A phenylalanine on a loop, with acidic residues close by in the sequence, was the most distinctive feature of this site on the target, a DUF2513 domain-containing protein from Pseudomonas. The binder was a 77-residue helical minibinder.

Target sequence: MSASNIERFDQLAGRIFADLYEAFPLPKTLSDISHGEKGLDPVFNAEFFFVATVRWLASSGYVTHGKQDNRFVFEDCVLTAKGLEVLKATPDSLTESSIGSQLQDAAKSGLVDSVKTLVGKALAIGAAKGYTAAAAWISS

Starting binder: SKEEKIIQVLQEIRQAAEYFEEDKAGEEEELEEVLADGDATEADKARARQKLVNNKKYYDQIFEKYFKMLEKVINSN

Predicted structure:
């Protein structure tokens, strides 16, 4: 069975978070070529799925990006304060590294289930902090 | 099937080519406007020219990706 959109999102978001956390505060250029899905058979409009993922991360307050001169390329991507805070969070152990550090290791090692779990933890923390963002979306 | 995958990759190549031409045309128009603007700096002109170069470079990578996919599908069992 092919991967669900949520599974695809988890892998893409995890890779993006890992790279932006490692580079923070230096900006990075993101595109389907550099950070997109790898090893999949041709998937209809894969470049648009990547764009939708980055746009969702931006609209949800995790990432900012500069001007898009090309429809598929996001220049000057950087974690927001919310994104950084979420990725700097440590799990329930004094000896565990941050979610961001664990994502870096999991993404580099190809640990698909670990990436999914860590993205889930990151977004859960961000959702708890993001109730104000939802209110702002309604008022805009 | 193998044939369905080949058709799918060819459709992606066609779509990418259409986007390339659309983006190129828009960037060429922007460059013409910048060159005609009496207030445009040399930096403005250089940036407009660089967009065309960068756009072509990006789409060359996309075409390379799809040509590699096509080769893989053709050579699969």
């Amino acid at each position: 069975m092919s991967a669900s959109n949520i599974e695809r999102f988890d892998q893409l978001a995890g890779r993006i978070f890992a790279d932006l956390y490692e580079a923070f505060p230096l900006p990075k250029t993101l595109s389907d070529i550099s950070h997109g899905e790898k090893g999949l058979d041709p998937v209809f409009n894969a470049e648009f799925f990547f764009v939708a993922t980055v746009r969702w991360l931006a609209s949800s307050g995790y990432v900012t990006h500069g001007k898009q001169d090309n429809r598929f390329v996001f220049e000057d991507c950087v974690l927001t304060a919310k994104g950084l805070e979420v990725l700097k969070a440590t799990p329930d152990s004094l000896t565990e590294s941050s979610i961001g550090s664990q994502l870096q290791d999991a993404a580099k090692s190809g640990l698909v289930d670990s990436v999914k779990t860590l993205v889930g933890k990151a977004l859960a923390i961000g959702a708890a902090k993001g109730y104000t963002a939802a209110a702002a979306w309604i008022s805009s | 099937s193998k044939e369905e995958k080949i058709i799918q990759v060819l459709q992606e190549i066609r779509q990418a080519a259409e986007y390339f031409e659309e983006d190129k045309a828009g960037e060429e128009e922007e460059l013409e406007e910048v060159l005609a603007d009496g207030d445009a700096t040399e930096a403005d002109k250089a940036r407009a020219r660089q967009k065309l170069v960068n756009n072509k470079k990006y789409y060359d990578q996309i075409f390379e990706k799809y040509f590699k996919m096509l080769e893989k599908v053709i050579n699969s069992n």

All structures and outcomes described here were predicted by computation, and none was measured in an experiment. Each variant was made from, and compared with, the parent sequence, meaning the best design up to that point. Mutations always refer to the binder.

Phe63→Gly + Asn75→Lys, both in the second helix, left predicted affinity about the same. The pair removed an aromatic side chain and added a positive charge near the C-terminus. Neither the starting binder nor the variant could be placed reliably on the target, so there were no contacts to interpret, and the mutations were not kept.

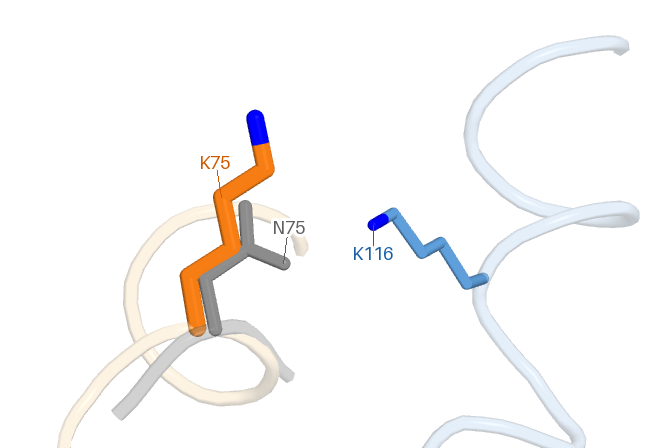
Asn75→Lys near target Lys116, with the old binder laid onto the new pose; in close-ups the old side chain is gray, the new one orange and target residues blue. Each close-up shows one of several predicted models, with close polar atoms joined by dashes; the description keeps to bonds found in a majority of the models.

Lys65→Tyr, also in the second helix, was predicted to weaken binding. A flexible, positively charged side chain gave way to a neutral aromatic one. The binding mode was uncertain both before and after, which left the loss without a structural explanation.

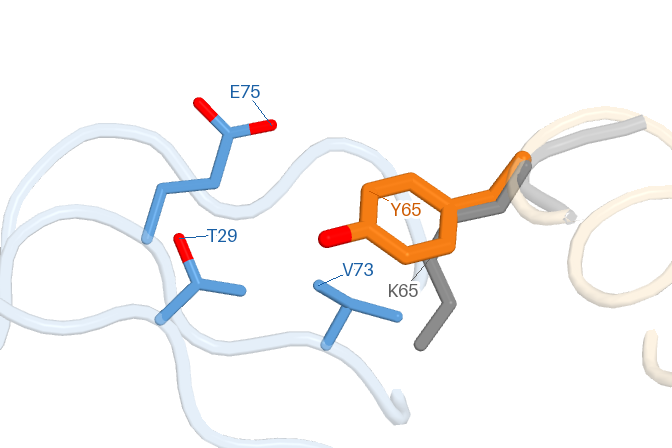
Lys65→Tyr with target Thr29, Val73 and Glu75, the old binder superimposed on the new pose.

With Tyr19→Asp in the first helix, predicted affinity was lower. Aspartate offers little nonpolar surface, adds a negative charge and is a poor helix former. Any of these could have mattered, but neither complex was modelled with enough certainty to say.

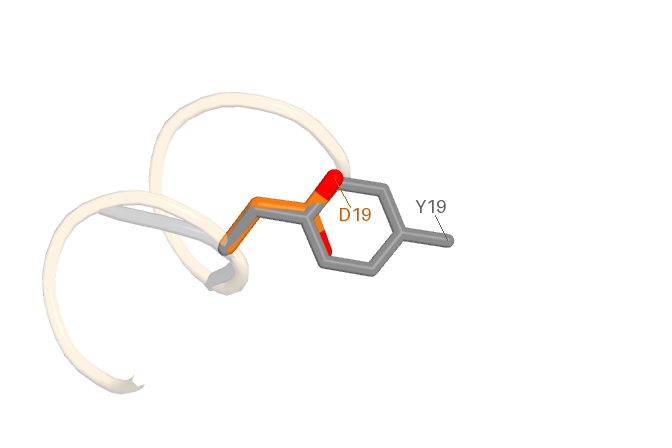
Tyr19→Asp, with the old binder laid onto the new pose and no target residue near enough to draw.

Glu22→Ser, a turn further along the first helix, was predicted to be tolerated. Shortening the side chain and removing its charge made no clear difference in a binder that still had no well-defined position on the target. The parent sequence kept its glutamate.

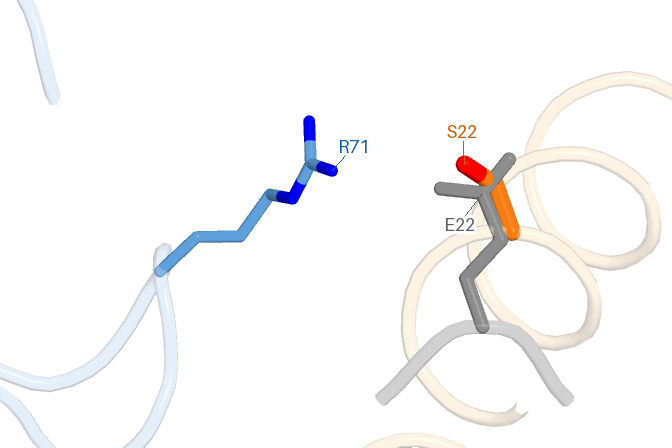
Glu22→Ser beside target Arg71.

Tyr59→Asp in the second helix brought a predicted loss. Here too a broad aromatic ring was replaced by a short acid. The ring may have supplied useful packing surface, although the placement of both binders was too doubtful to show it.

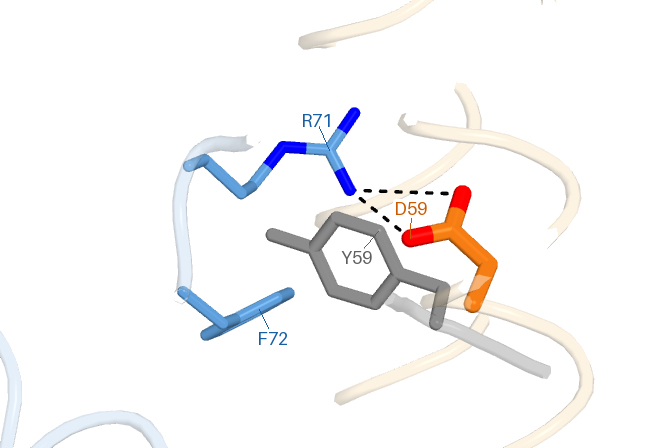
Tyr59→Asp with target Arg71 and Phe72, the old binder overlaid on the new pose.

Tyr19→Gln was expected to reduce affinity, again with no dependable contacts before or after. Glutamine is neutral and sits comfortably in a helix, so charge and helix propensity alone could not account for both results at this first-helix position. The simpler inference was that the tyrosine ring itself was useful.

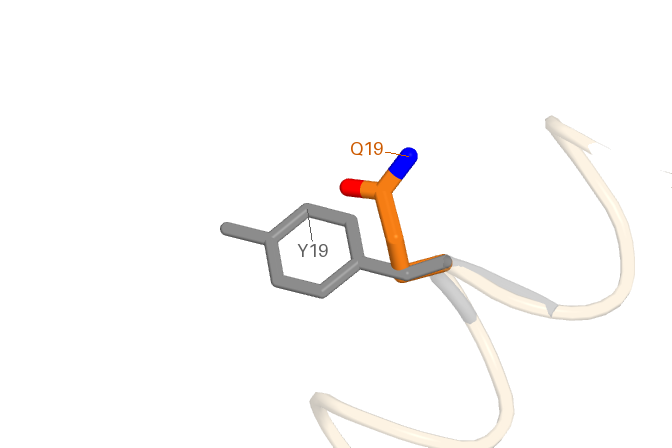
Tyr19→Gln, with the old binder superimposed on the new pose and no target residue within drawing distance.

Tyr66→Lys in the second helix was predicted to strengthen binding. Whereas the starting binder had no settled position, this variant docked in a defined way, with Lys66 forming a salt bridge to Glu47 on a target helix. Lysine's long, positively charged side chain probably complemented that acid as tyrosine could not, helping to fix the binder's orientation. The variant became the parent sequence.

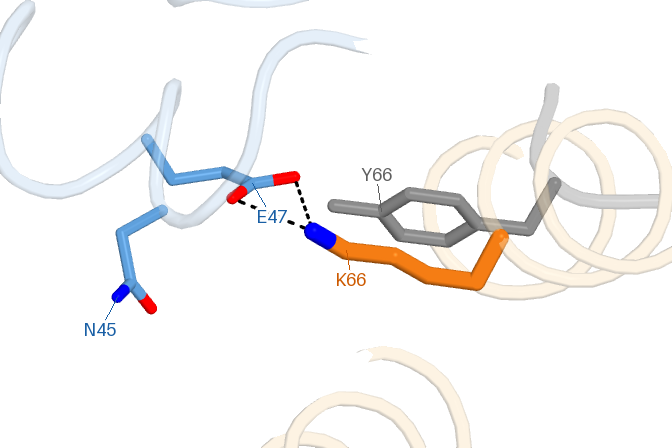
Tyr66→Lys with target Asn45 and Glu47.

Glu22→Trp in the first helix was predicted to be damaging. In the parent sequence, Glu22 formed a salt bridge with target Arg71; with tryptophan there, the binder could no longer be placed with confidence. Losing the charge pair may have contributed. However, serine had been tolerated here, albeit in a binder without a defined pose, so the bulk of the indole ring was also a plausible cause.

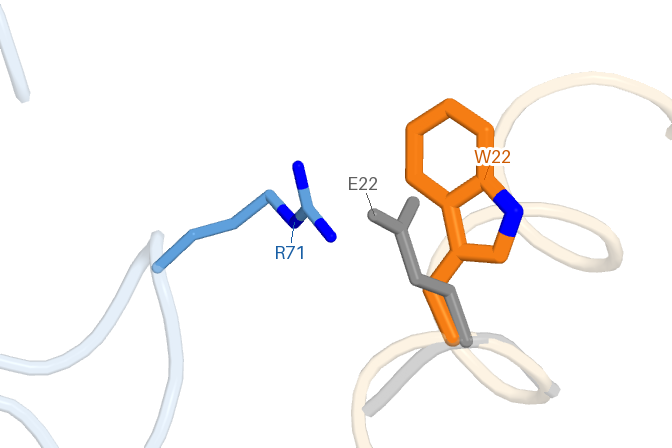
Glu22→Trp beside target Arg71, with the variant laid onto the earlier design's pose.

For Glu22→Trp + Val73→Trp, predicted affinity was far lower. The parent sequence had paired Glu22 with target Arg71 and rested its Val73, near the end of the second helix, against target Pro42. The variant had no reliable binding mode. Because the loss exceeded that from Glu22→Trp alone, the second tryptophan appeared to add harm, perhaps by being too large for the space beside the proline. It was not tested separately.

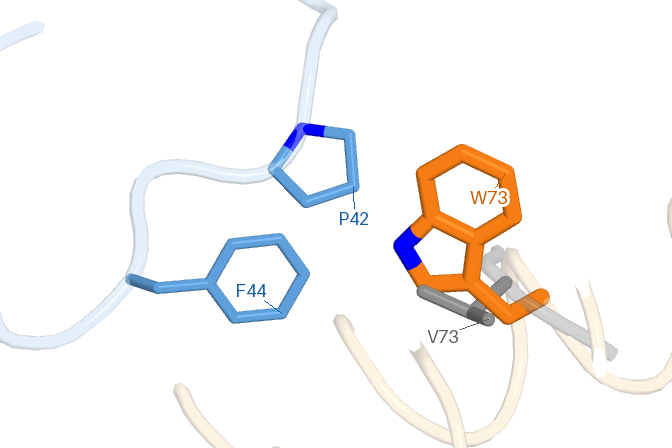
Val73→Trp with target Pro42 and Phe44, the variant overlaid on the earlier design's pose.

Ile62→Leu in the second helix gave a predicted gain and was carried forward. Isoleucine had packed against target Ile33 and Glu47, whereas leucine only grazed them, so the contacts did not explain the improvement. The two side chains are the same size, but leucine branches further from the backbone and generally suits a helix better, which may have been its advantage.

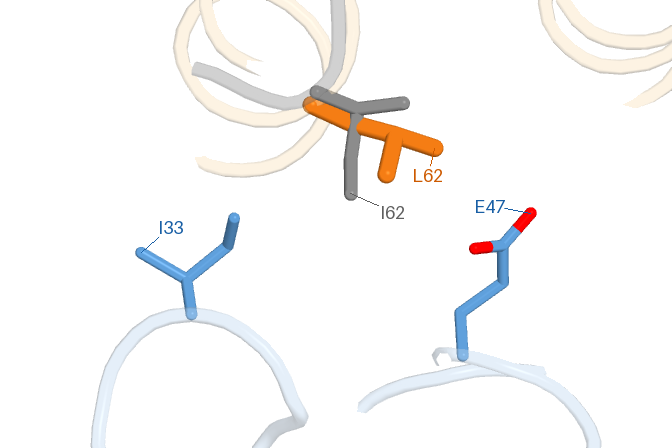
Ile62→Leu with target Ile33 and Glu47.

Glu27→Leu + Glu30→Tyr, both in the first helix, was expected to enhance affinity. Glu27 had made only glancing contact with target Asp69, and leucine packed against that residue. Glu30 had formed a salt bridge with target Lys67 but also lay close to the like charge of Asp69; tyrosine made no persistent contact with the target. Elsewhere, binder Tyr58 gained packing against target Asp32. Removing negative charge near Asp69 and improving the packing plausibly outweighed the lost salt bridge, though neither mutation could be credited alone. Both entered the parent sequence.

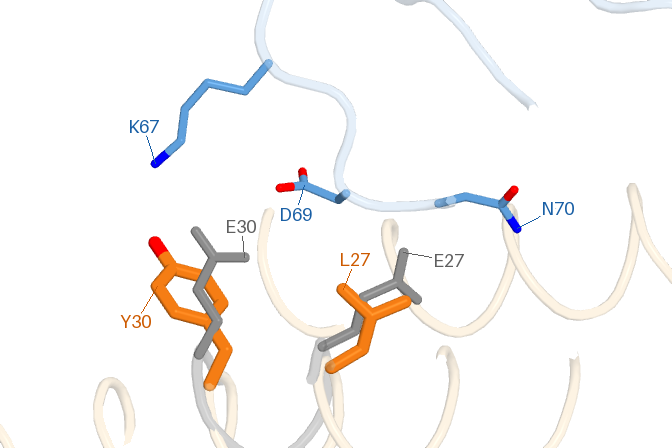
Glu27→Leu + Glu30→Tyr with target Lys67, Asp69 and Asn70.

Glu12→Lys + Asp23→Glu, also in the first helix, was predicted to weaken binding. Glu12 had packed against target Phe44 and Asn45 and hydrogen-bonded to the Asn45 backbone, while lying near the like charge of target Glu47. Lysine kept the packing and removed that repulsion, but its hydrogen bond to Asn45 was no longer to the backbone. Glu23 preserved the packing, salt bridge and backbone hydrogen bond that Asp23 had made with target Arg71, and also reached target Asn70.

Locally these changes looked harmless, but binder Lys5 lost contact with target Phe44, as did binder Val73 with target Pro42. The longer side chains may have shifted the binder against that loop. Which mutation was responsible remained unclear, and neither was kept.

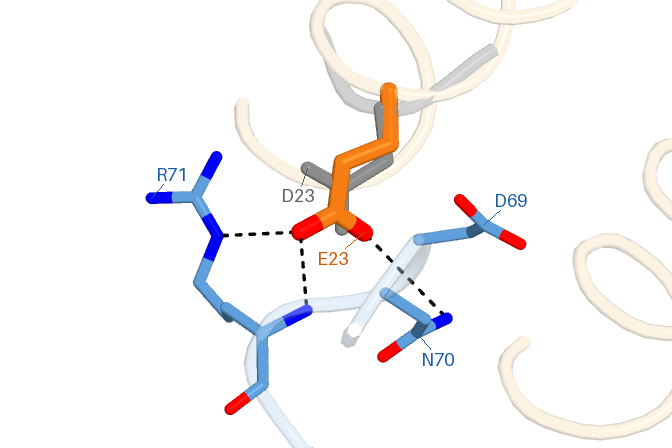
Asp23→Glu with target Asp69, Asn70 and Arg71.

Leu62→Phe + Lys66→Ile in the second helix produced a large predicted loss. Leucine had lightly brushed target Asp32, Ile33 and Glu47, whereas phenylalanine lay against target Val43, Phe44, Glu47 and Phe72. Isoleucine gave up the Lys66 salt bridge to Glu47 for packing against Val43. Binder Lys65 paired with Glu47 instead, and binder Glu12 was no longer near that acid, but binder Tyr58 lost both its hydrogen bond and its packing with Asp32. The pattern suggested a rearranged interface in which added nonpolar contact did not make up for the polar interactions given away.

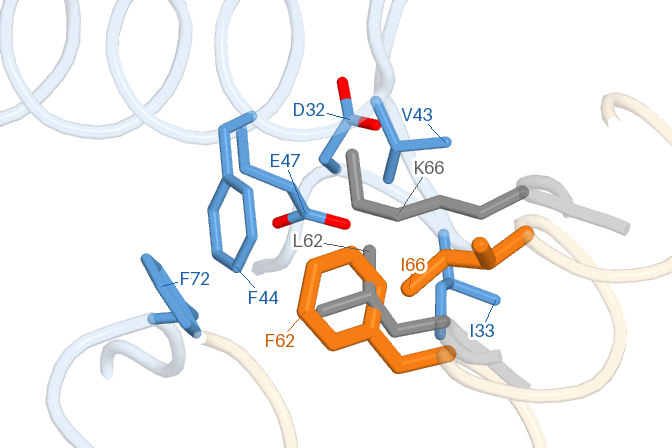
Leu62→Phe + Lys66→Ile among target Asp32, Ile33, Val43, Phe44, Glu47 and Phe72.

With Lys66→Glu, predicted affinity was lower. The charge reversal replaced the salt bridge to target Glu47 with two acids close together. Once more, binder Lys65 took over the pairing, binder Glu12 was no longer close to Glu47, and binder Tyr58 lost its hold on target Asp32. Binder Leu62 also gained contact with target Phe72. A similar rearrangement had thus followed both replacements of Lys66, supporting the inference that a positive charge here kept the second helix in register. The lysine stayed.

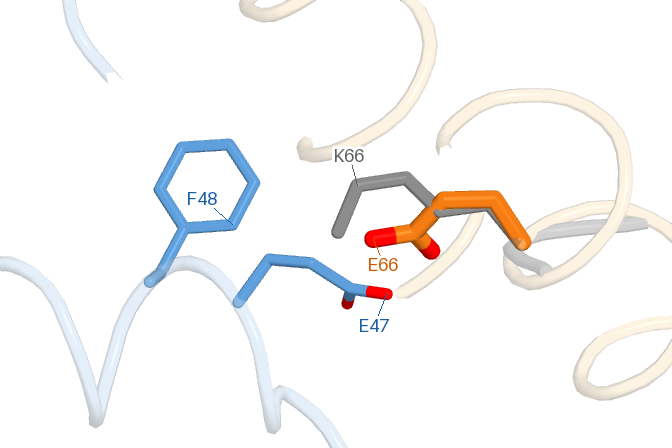
Lys66→Glu with target Glu47 and Phe48, the old binder laid onto the new pose.

Asn55→Thr + Met69→Leu, both in the second helix, made no appreciable difference to predicted affinity. Asn55 had hydrogen-bonded to target Asn70, which threonine scarcely reached. Leu69 kept methionine's contact with target Phe44 and extended it to target Pro42. Meanwhile, binder Leu62 gained packing against target Phe72, and binder Tyr58 lost its hydrogen bond and packing with target Asp32. The gains and losses may have cancelled, and the parent sequence was retained.

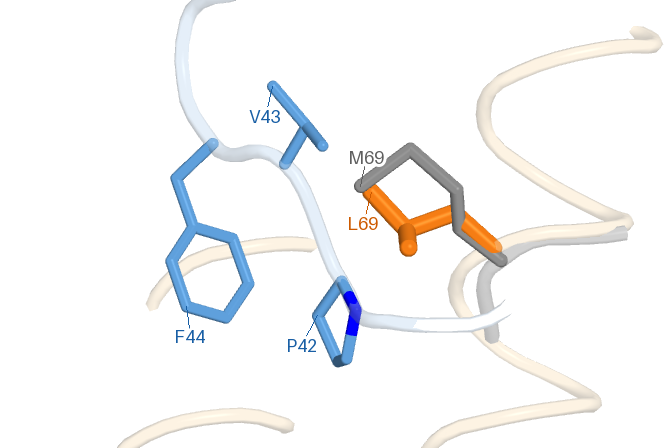
Met69→Leu with target Pro42, Val43 and Phe44.

Lys72→His, late in the second helix, was predicted to be tolerated, with no clear benefit. Lysine had made only marginal contact with target Asp41, while histidine hydrogen-bonded to it and leaned against target Pro42. The closer contacts may have been offset by the loss of positive charge near an acid. The mutation was not carried forward.

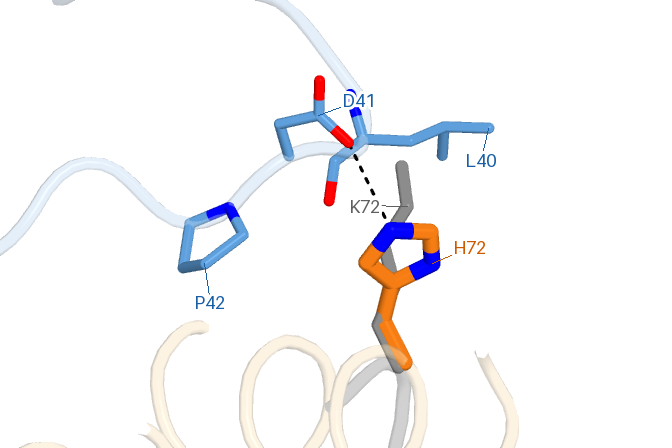
Lys72→His with target Leu40, Asp41 and Pro42.

Gln8→Lys, early in the first helix, left predicted affinity essentially unchanged and was not adopted. Both side chains lay against target Phe44. That contact probably relied on the methylene groups that glutamine and lysine share, making the chemistry of the tip less important.

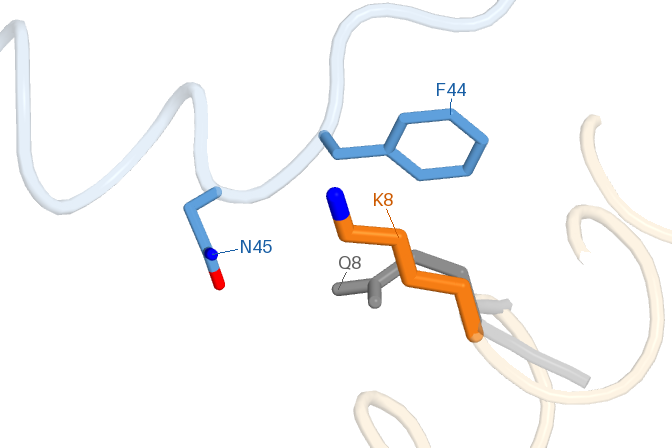
Gln8→Lys with target Phe44 and Asn45.

The best design overall carried Glu27→Leu + Glu30→Tyr + Ile62→Leu + Tyr66→Lys. Its predicted affinity was far higher than that of the starting binder, and its interface was modelled with confidence.

Final binder: SKEEKIIQVLQEIRQAAEYFEEDKAGLEEYLEEVLADGDATEADKARARQKLVNNKKYYDQLFEKKFKMLEKVINSN

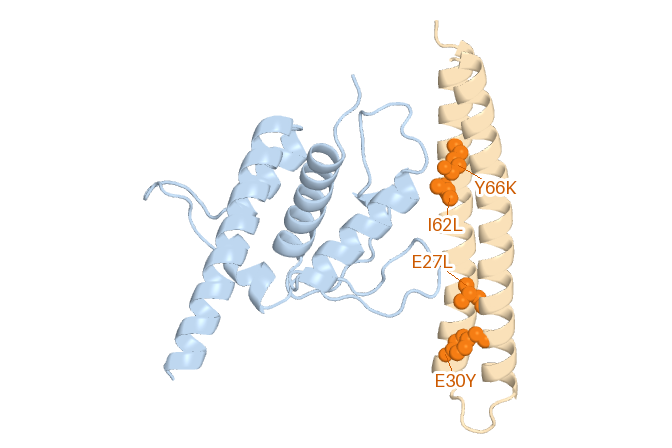
The whole final complex, with the target in pale blue, the binder in pale orange and the side chains that differ from the start as orange spheres.

Taken together, the predictions favored a binder that matched the target's charges while covering its aromatic residues. The clearest preference was for lysine at binder position 66, opposite target Glu47, where both tyrosine and glutamate gave lower predicted affinity. Nearby in the final model, binder Lys65 formed a salt bridge with target Asp32, binder Tyr58 hydrogen-bonded to the same acid, and both joined binder Gln61 against target Ile33. Leucine was preferred to isoleucine at binder position 62 despite its light contact.

Around target Arg71 and Phe72, the predictions favored aromatic rings accompanied by acids. Binder Tyr19 lay against target Phe48, Arg71 and Phe72, and binder Tyr58 and Tyr59 also covered Phe72, offering a likely reason for the earlier predicted losses at positions 19 and 59. Binder Glu22 and Asp23 paired with Arg71, with Asp23 also reaching its backbone. Beside target Asp69, less negative charge was preferred: the neutral binder pair Leu27 and Tyr30 did better than two glutamates. Binder Lys51 formed a salt bridge with that aspartate, and binder Asn55 hydrogen-bonded to neighboring target Asn70.

Target Phe44 was surrounded by binder Lys5, Gln8, Val9, Glu12 and Met69, while binder Val73 covered target Pro42. This patch accepted similar side chains with aliphatic surface, including lysine at binder position 8 and, within a double mutation, leucine at 69.

The predictions argued against replacing binder Tyr19 or Tyr59 with smaller polar residues, giving up the positive charge at 66, or placing tryptophan at 22, especially with another at 73. They also disfavored Glu12→Lys + Asp23→Glu and Leu62→Phe + Lys66→Ile, both of which gained contacts locally while losing others across the interface.